The target is a DUF3775 domain-containing protein from Alphaproteobacteria.

Target sequence: MDISPNKVAFVIVRARELGAKVGRWDTPSDDADADTILESRPSDETGRELQSFIRGLNEDEQAALVAIMWIGRETFDDYDEAFQTAKEEAIGPTDAYLLGNPLLADYLEDGLETLGIDTSELEDEIYRKA

Starting minibinder sequence: SPSYYEFYKFSERFKKKYLEMLGNSERYREFLSVPDEELEEEYEILREEMVEELEDLVENEDLEEAFYEQVDDYMKVIEEARRR

In silico complex, binder last:
Amino acid sequence: MDISPNKVAFVIVRARELGAKVGRWDTPSDDADADTILESRPSDETGRELQSFIRGLNEDEQAALVAIMWIGRETFDDYDEAFQTAKEEAIGPTDAYLLGNPLLADYLEDGLETLGIDTSELEDEIYRKA
Amino acid sequence: SPSYYEFYKFSERFKKKYLEMLGNSERYREFLSVPDEELEEEYEILREEMVEELEDLVENEDLEEAFYEQVDDYMKVIEEARRR
């Protein structure tokens, strides 16, 4: 796998944190907080840090994130095929693409489990340091 | 396939219209309250409402696949909301 599992776990944890801070738009209950969702006030720093982290990854690491997400979404069954496709189709910023997926964290987690990688301990460590 | 930037802009427009739809949807409110035995039928009705309300976002054929992927993803968000 062309990215370290703790880097993937960092993205999972930060993506869940971002979704929780604007989670009222991801959890369709009441529309009372539309301004909070649209402006992302508490989440602006988290979103920028996650974008900056992804942009700081090399091209192989960025394509690996996309490939792992596609494995978790079941778009691909084979990691090497997904990875090569992600490298070929990477037109534009990968952080923008990943953050446009509302289930990013879920799919990355499912993708790692499909690949036989247990993330629970890595995620716990990241939460304790947050 | 859309570029990553085009996908991101599309996804932001989708999210905005999705929230507007949910705010006005009696089918969404019913979906949250029906017994499990009626869930499959109400799921399909709500999904069809989402497709009909948001399909105008598909401005070209390159966005068609992304559109249905977003529909399916947000239906999963709705299912998770009901379980809570």

All structures and effects on binding are computed estimates, untested by experiment.

## Trial 1: positions 7 and 15

Phe7Trp with Lys15Met is predicted to bind worse than the starting design. On the binder's first helix, Phe7 rests against target Tyr97, Gly100 and Asn101. The larger indole loses Gly100 as the binder shifts, and Met15 only grazes target Leu38. The starting design remains the reference, the best so far, on which each trial builds until one improves on it.

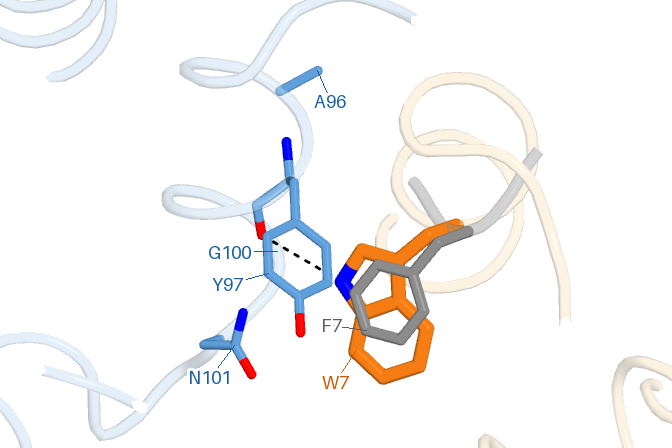
Phe7Trp beside target Tyr97, Gly100 and Asn101, with the old side chain gray, the new one orange and target residues blue. The close-ups each come from a single predicted structure, whose polar contacts are dashed; only those that persist from model to model count as bonds in the text.

## Trial 2: positions 3 and 8

Ser3Asp with Tyr8Met is computed to bind far more weakly. Met8 still meets target Ala96, but Asp3 leaves target Ile91. In the shifted pose, binder Tyr4 also loses its backbone hydrogen bond to Ile91 and its packing against Ala90 and Gly92, suggesting a loosened hold on this target loop.

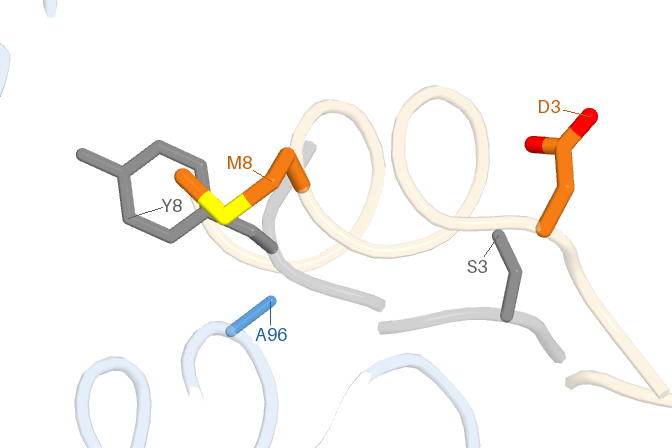
Tyr8Met and Ser3Asp with target Ala96, the old binder overlaid on the new pose.

## Trial 3: positions 4 and 77

After Tyr4Phe and Val77Leu, the modeled interface is less stable. Lacking the hydroxyl, Phe4 reaches the hydrophobic target residues Val66 and Trp70, while Leu77 finds target Pro102 and Leu103. These gains may not repay two lost hydrogen bonds, from the binder backbone to target Ile91 and from binder Lys76 to target Tyr107.

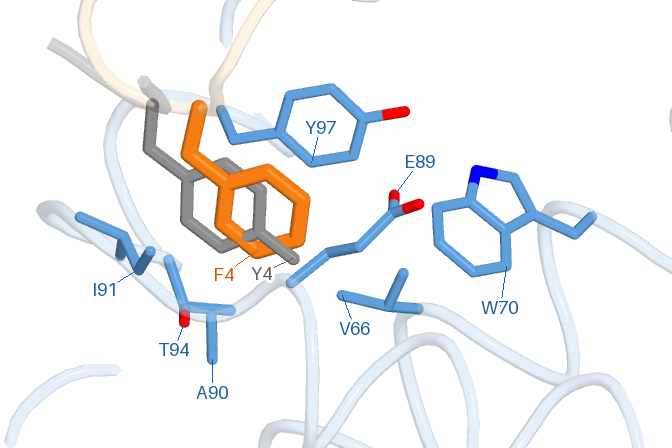
Tyr4Phe among target Val66, Trp70, Ile91 and Tyr97.

## Trial 4: positions 4, 7 and 15

Together, Tyr4Thr, Phe7Tyr and Lys15Phe strongly disfavor predicted binding. Tyr4 spans target Ala90 through Thr94 and Tyr97, whereas the short threonine holds only Ile91. Tyr7 keeps only target Tyr97, and binder Ser11 and Gln70 release target Gly100. New packing by Phe15 around target Trp25 and Leu38 apparently cannot compensate.

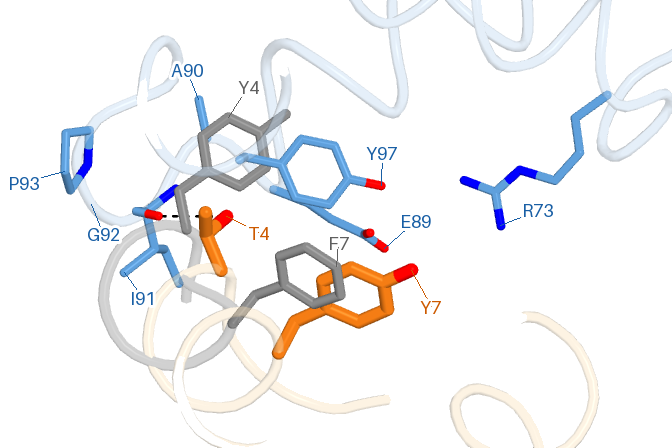
Tyr4Thr and Phe7Tyr near target Ile91 and Tyr97.

## Trial 5: positions 4, 78 and 80

Against the reference, Tyr4Leu with Ile78Leu and Glu80Asp is predicted to be far worse. The mutations remove the broadly packed ring at position 4 and retain a negative charge that lay near target Asp106. The variant cannot be placed reliably, so contacts cannot identify the cause.

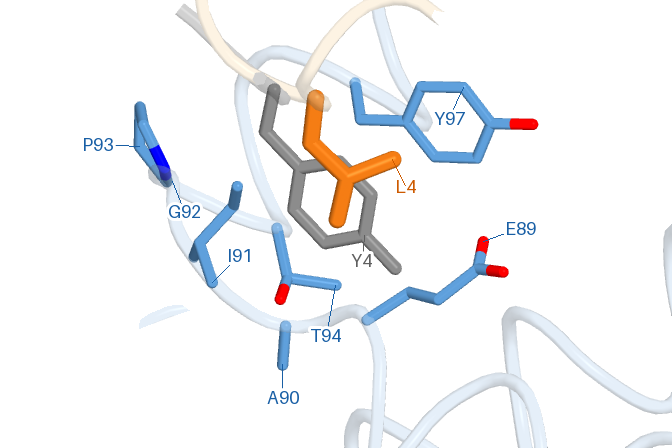
Tyr4Leu with target Glu89 through Thr94 and Tyr97.

## Trial 6: positions 8 and 32

Tyr8Ala with Leu32Met is computed to bind more tightly. Ala8 keeps the contact with target Ala96, so a methyl group may suffice there, while Met32 has no consistent target partner. The contacts do not explain the gain: binder Ser3 even leaves target Ile91, and binder Lys76 loses its bond to target Tyr107. Both mutations enter the reference.

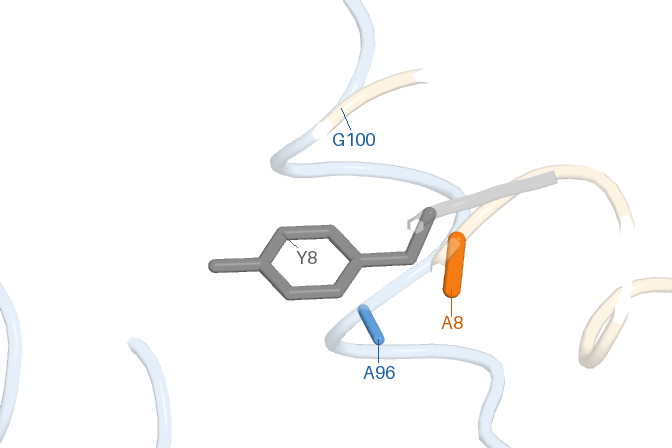
Tyr8Ala beside target Ala96 and Gly100.

## Trial 7: positions 20 and 81

After Glu20Thr and Ala81Leu, the interface is expected to be about as stable as before. Neither side chain at binder position 20 engages the target steadily. Leu81 adds a hydrophobic contact with target Trp25 without evident net benefit, and the reference stands.

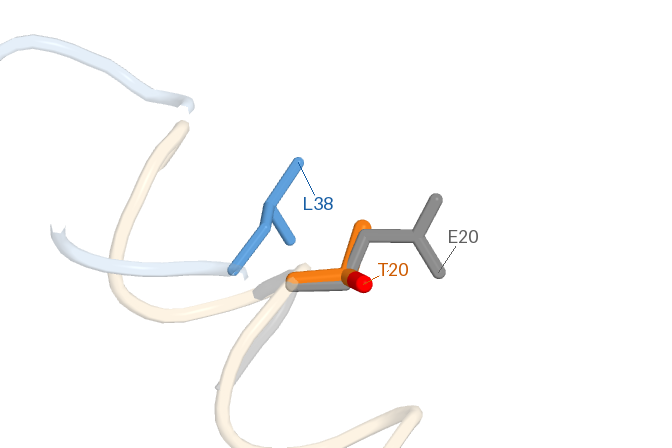
Glu20Thr with target Leu38, the old binder overlaid on the new pose.

## Trial 8: positions 20 and 73

Glu20Thr with Asp73Glu strongly disfavors modeled binding, and no reliable pose emerges. Asp73, on the binder's fourth helix, forms a salt bridge with target Arg73 and a hydrogen bond with target Tyr107, while lying against Pro102 and Leu103. Since Glu20Thr is tolerated in trial 7, the likelier cause is a glutamate too long for this site.

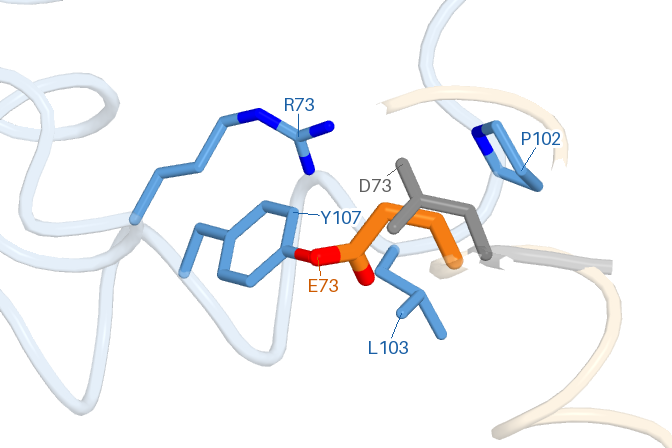
Asp73Glu with target Arg73, Pro102, Leu103 and Tyr107, the variant overlaid on the earlier pose.

## Trial 9: positions 23 and 73

Gly23Ala with Asp73Gly is predicted to be roughly equivalent to the reference. Glycine gives up the aspartate's salt bridge and hydrogen bond. The binder shifts, however, setting Ala23 against target Trp25 and Ile37 and letting its Tyr18 and Tyr28 bond to the target backbone. Gains may balance losses, and neither mutation is kept.

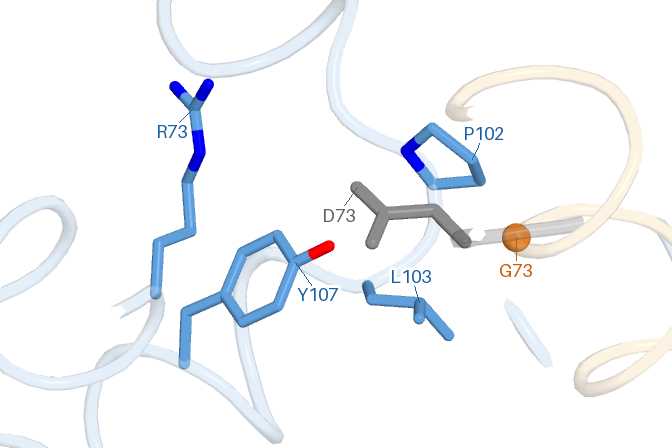
Asp73Gly beside target Arg73, Pro102, Leu103 and Tyr107.

## Trial 10: positions 4, 15 and 77

Much weaker binding is computed for Tyr4Asn with Lys15Gln and Val77Ala. The small, polar Asn4 retains only target Pro93, a plausible source of the loss. Gln15 merely brushes target Arg41 and Ala77 still meets target Leu103, but the salt bridge from binder Glu69 to target Arg73 disappears.

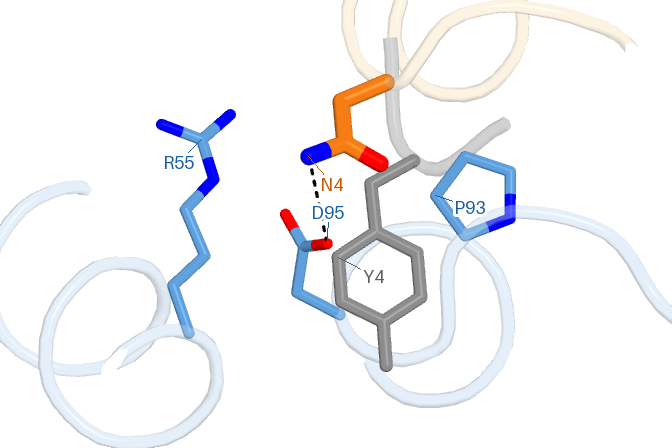
Tyr4Asn with target Arg55, Pro93 and Asp95, the old binder overlaid on the new pose.

## Trial 11: positions 4, 11 and 62

With Tyr4Ile, Ser11Ala and Asp62Asn, the modeled interface is far less stable. Ala11 preserves the contact with target Gly100, and position 62 has no steady partner. Ile4 touches target Glu89, Gly92 and Tyr97 but loses Thr94 and the backbone bond to Ile91, perhaps because a branched side chain fits poorly here.

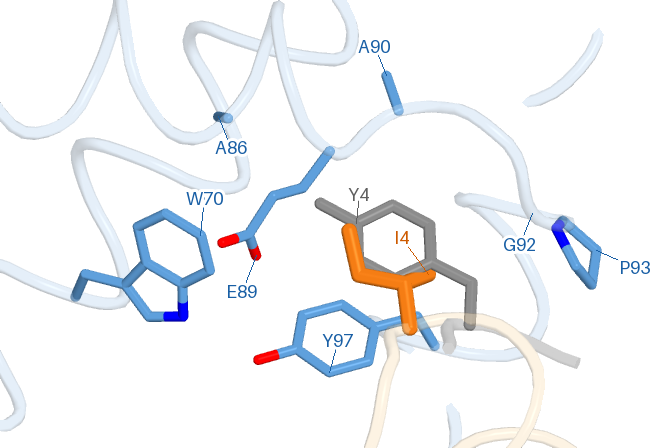
Tyr4Ile among target Glu89, Gly92 and Tyr97.

## Trial 12: positions 7, 15 and 22

Phe7Thr, Lys15Phe and Leu22Phe together disfavor predicted binding. Thr7 reaches target Tyr97 but not Gly100 or Asn101, and binder Gln70 loses its bond to the Gly100 backbone. Phe22 finds no lasting partner, and the packing of Phe15 against target Arg24, Leu38 and Arg41 seems insufficient to replace the ring at position 7.

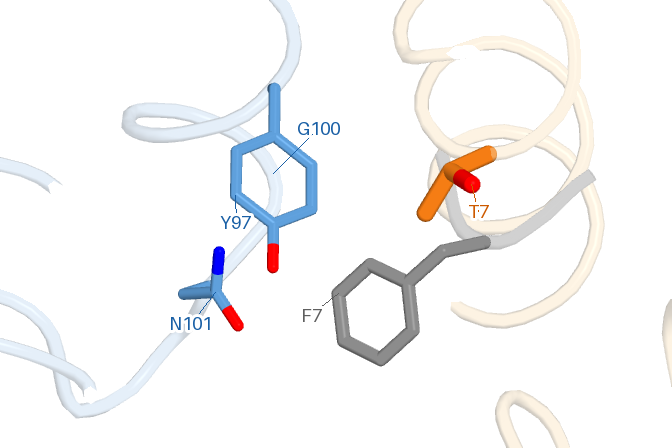
Phe7Thr beside target Tyr97, Gly100 and Asn101.

## Trial 13: positions 11 and 15

Relative to the reference, Ser11Gln with Lys15Glu is predicted to be far worse. Glu15 gains a salt bridge to target Arg41, but binder Glu69 loses its own to target Arg73, and binder Phe7 leaves target Asn101. Position 11 faces target Gly100, where a long glutamine may hinder close approach.

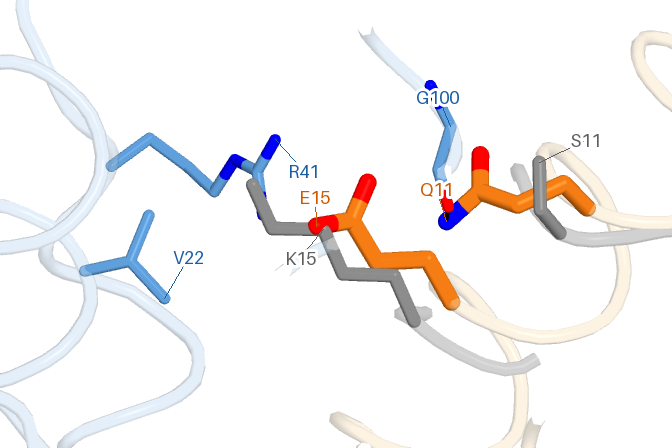
Ser11Gln and Lys15Glu with target Val22, Arg41 and Gly100.

## Trial 14: positions 4, 20 and 69

Computed binding is much weaker for Tyr4Lys with Glu20Asp and Glu69Asp. Lys4 forms hydrogen bonds to target Thr94 and the Glu89 backbone but covers less of the loop than tyrosine. Asp69, a methylene shorter than glutamate, no longer reaches target Arg73. Either loss could matter, while position 20 stays unengaged.

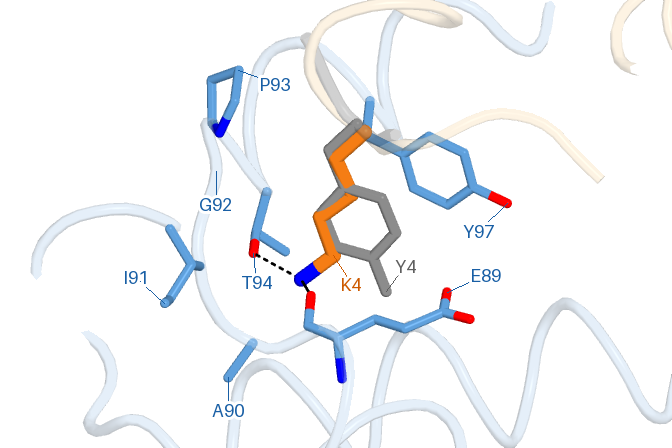
Tyr4Lys among target Glu89, Gly92, Thr94 and Tyr97.

## Trial 15: positions 76 and 77

After Lys76Leu and Val77Leu, the interface is expected to be far less stable. Leu76 keeps target Leu103, while Leu77 trades it for target Val22. The binder shifts, and its Tyr4 loses both packing and backbone bonding with target Ile91, so part of the cost may arise away from the mutations.

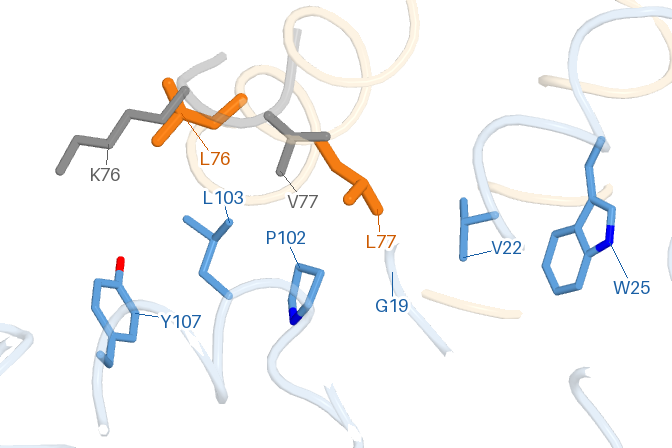
Val77Leu and Lys76Leu near target Val22, Pro102 and Leu103.

## Trial 16: positions 18, 22 and 80

Tyr18Phe, Leu22Ile and Glu80Arg together have little influence on predicted binding. Arg80 turns a like-charge pairing with target Asp106 into a salt bridge, but also approaches target Arg16, which may offset the benefit. Ile22 gains target Trp25, and Phe18 makes no steady contact. The reference is unchanged.

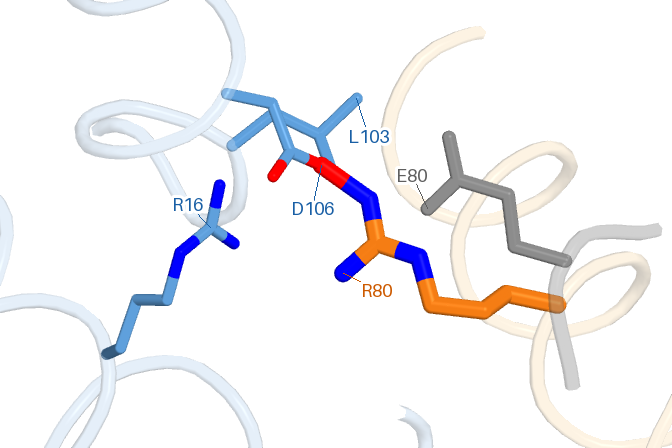
Glu80Arg with target Arg16, Leu103 and Asp106.

## Trial 17: positions 4, 77 and 80

Tyr4Met with Val77Leu and Glu80Arg is predicted to bind better than the reference. Flexible, unbranched Met4 lies against target Glu89, Thr94 and Tyr97, doing without the Ile91 bond. Leu77 extends from target Leu103 to Gly19 and Pro102, and Arg80 pairs with target Asp106, now clear of Arg16. In the shifted pose, binder Tyr18 and Tyr28 bond to the backbones of target Val22 and Trp25.

Val77Leu and Glu80Arg each appear earlier in variants that bring no improvement, and Tyr4Met is never tried alone, so the credit belongs to the combination. All three enter the reference.

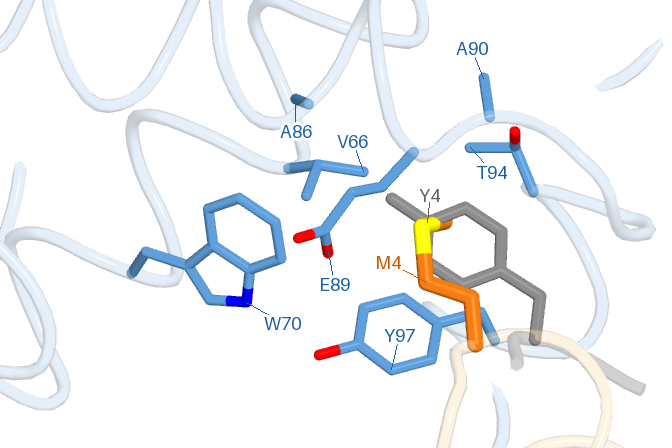
Tyr4Met among target Glu89, Thr94 and Tyr97.

## Trial 18: positions 76 and 81

Lys76His with Ala81Leu is computed to bind far more weakly. His76 retains target Leu103. In this reference, Ala81 sits against target Gly23 and Arg24, bonding to the latter through its backbone. Leu81 meets target Asp26 instead, and binder Tyr18 loses its bond to target Val22. The leucine tolerated in trial 7 may be too bulky in the newer pose.

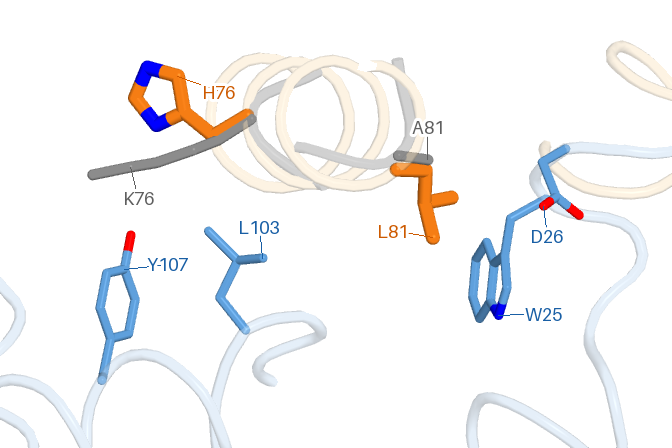
Ala81Leu and Lys76His with target Asp26 and Leu103, the old binder overlaid on the new pose.

## The resulting design

The best design comes from trial 17 and carries Tyr4Met, Tyr8Ala, Leu32Met, Val77Leu and Glu80Arg. It is predicted to bind far better than the start, with a confidently modeled interface.

Final sequence: SPSMYEFAKFSERFKKKYLEMLGNSERYREFMSVPDEELEEEYEILREEMVEELEDLVENEDLEEAFYEQVDDYMKLIERARRR

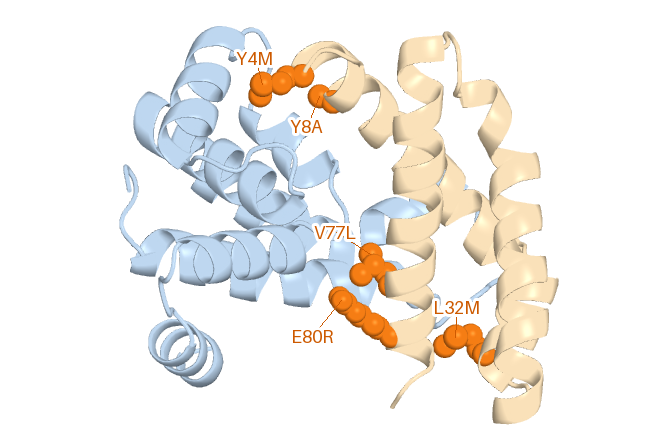
The final complex, with the target pale blue, the binder pale orange and side chains that differ from the start as orange spheres.

## What the target asks of a binder

Because mutations come in groups, preferences at single positions are inferences. On the binder's first helix, the predictions favor methionine at 4 against target Thr94 and Tyr97, at least alongside binder Leu77 and Arg80, with tyrosine as the alternative. They also favor phenylalanine at 7 and small residues at 8 and 11, facing target Ala96 and Gly100. Binder Tyr18 and Tyr28 extend the interface with hydrogen bonds to the target backbone.

On the fourth helix, the favored design pairs Glu69 with target Arg73 and Arg80 with target Asp106, while Gln70 bonds to target Gly100. Binder Asp73, Lys76 and Leu77 cover target Pro102 and Leu103, and position 81 stays small.

The predictions disfavor variants with short, branched or charged residues or phenylalanine at 4, replacements for Phe7 or Lys76, a shorter acid at 69 or a longer one at 73. Added contacts at position 15 rescue none of the variants that have them.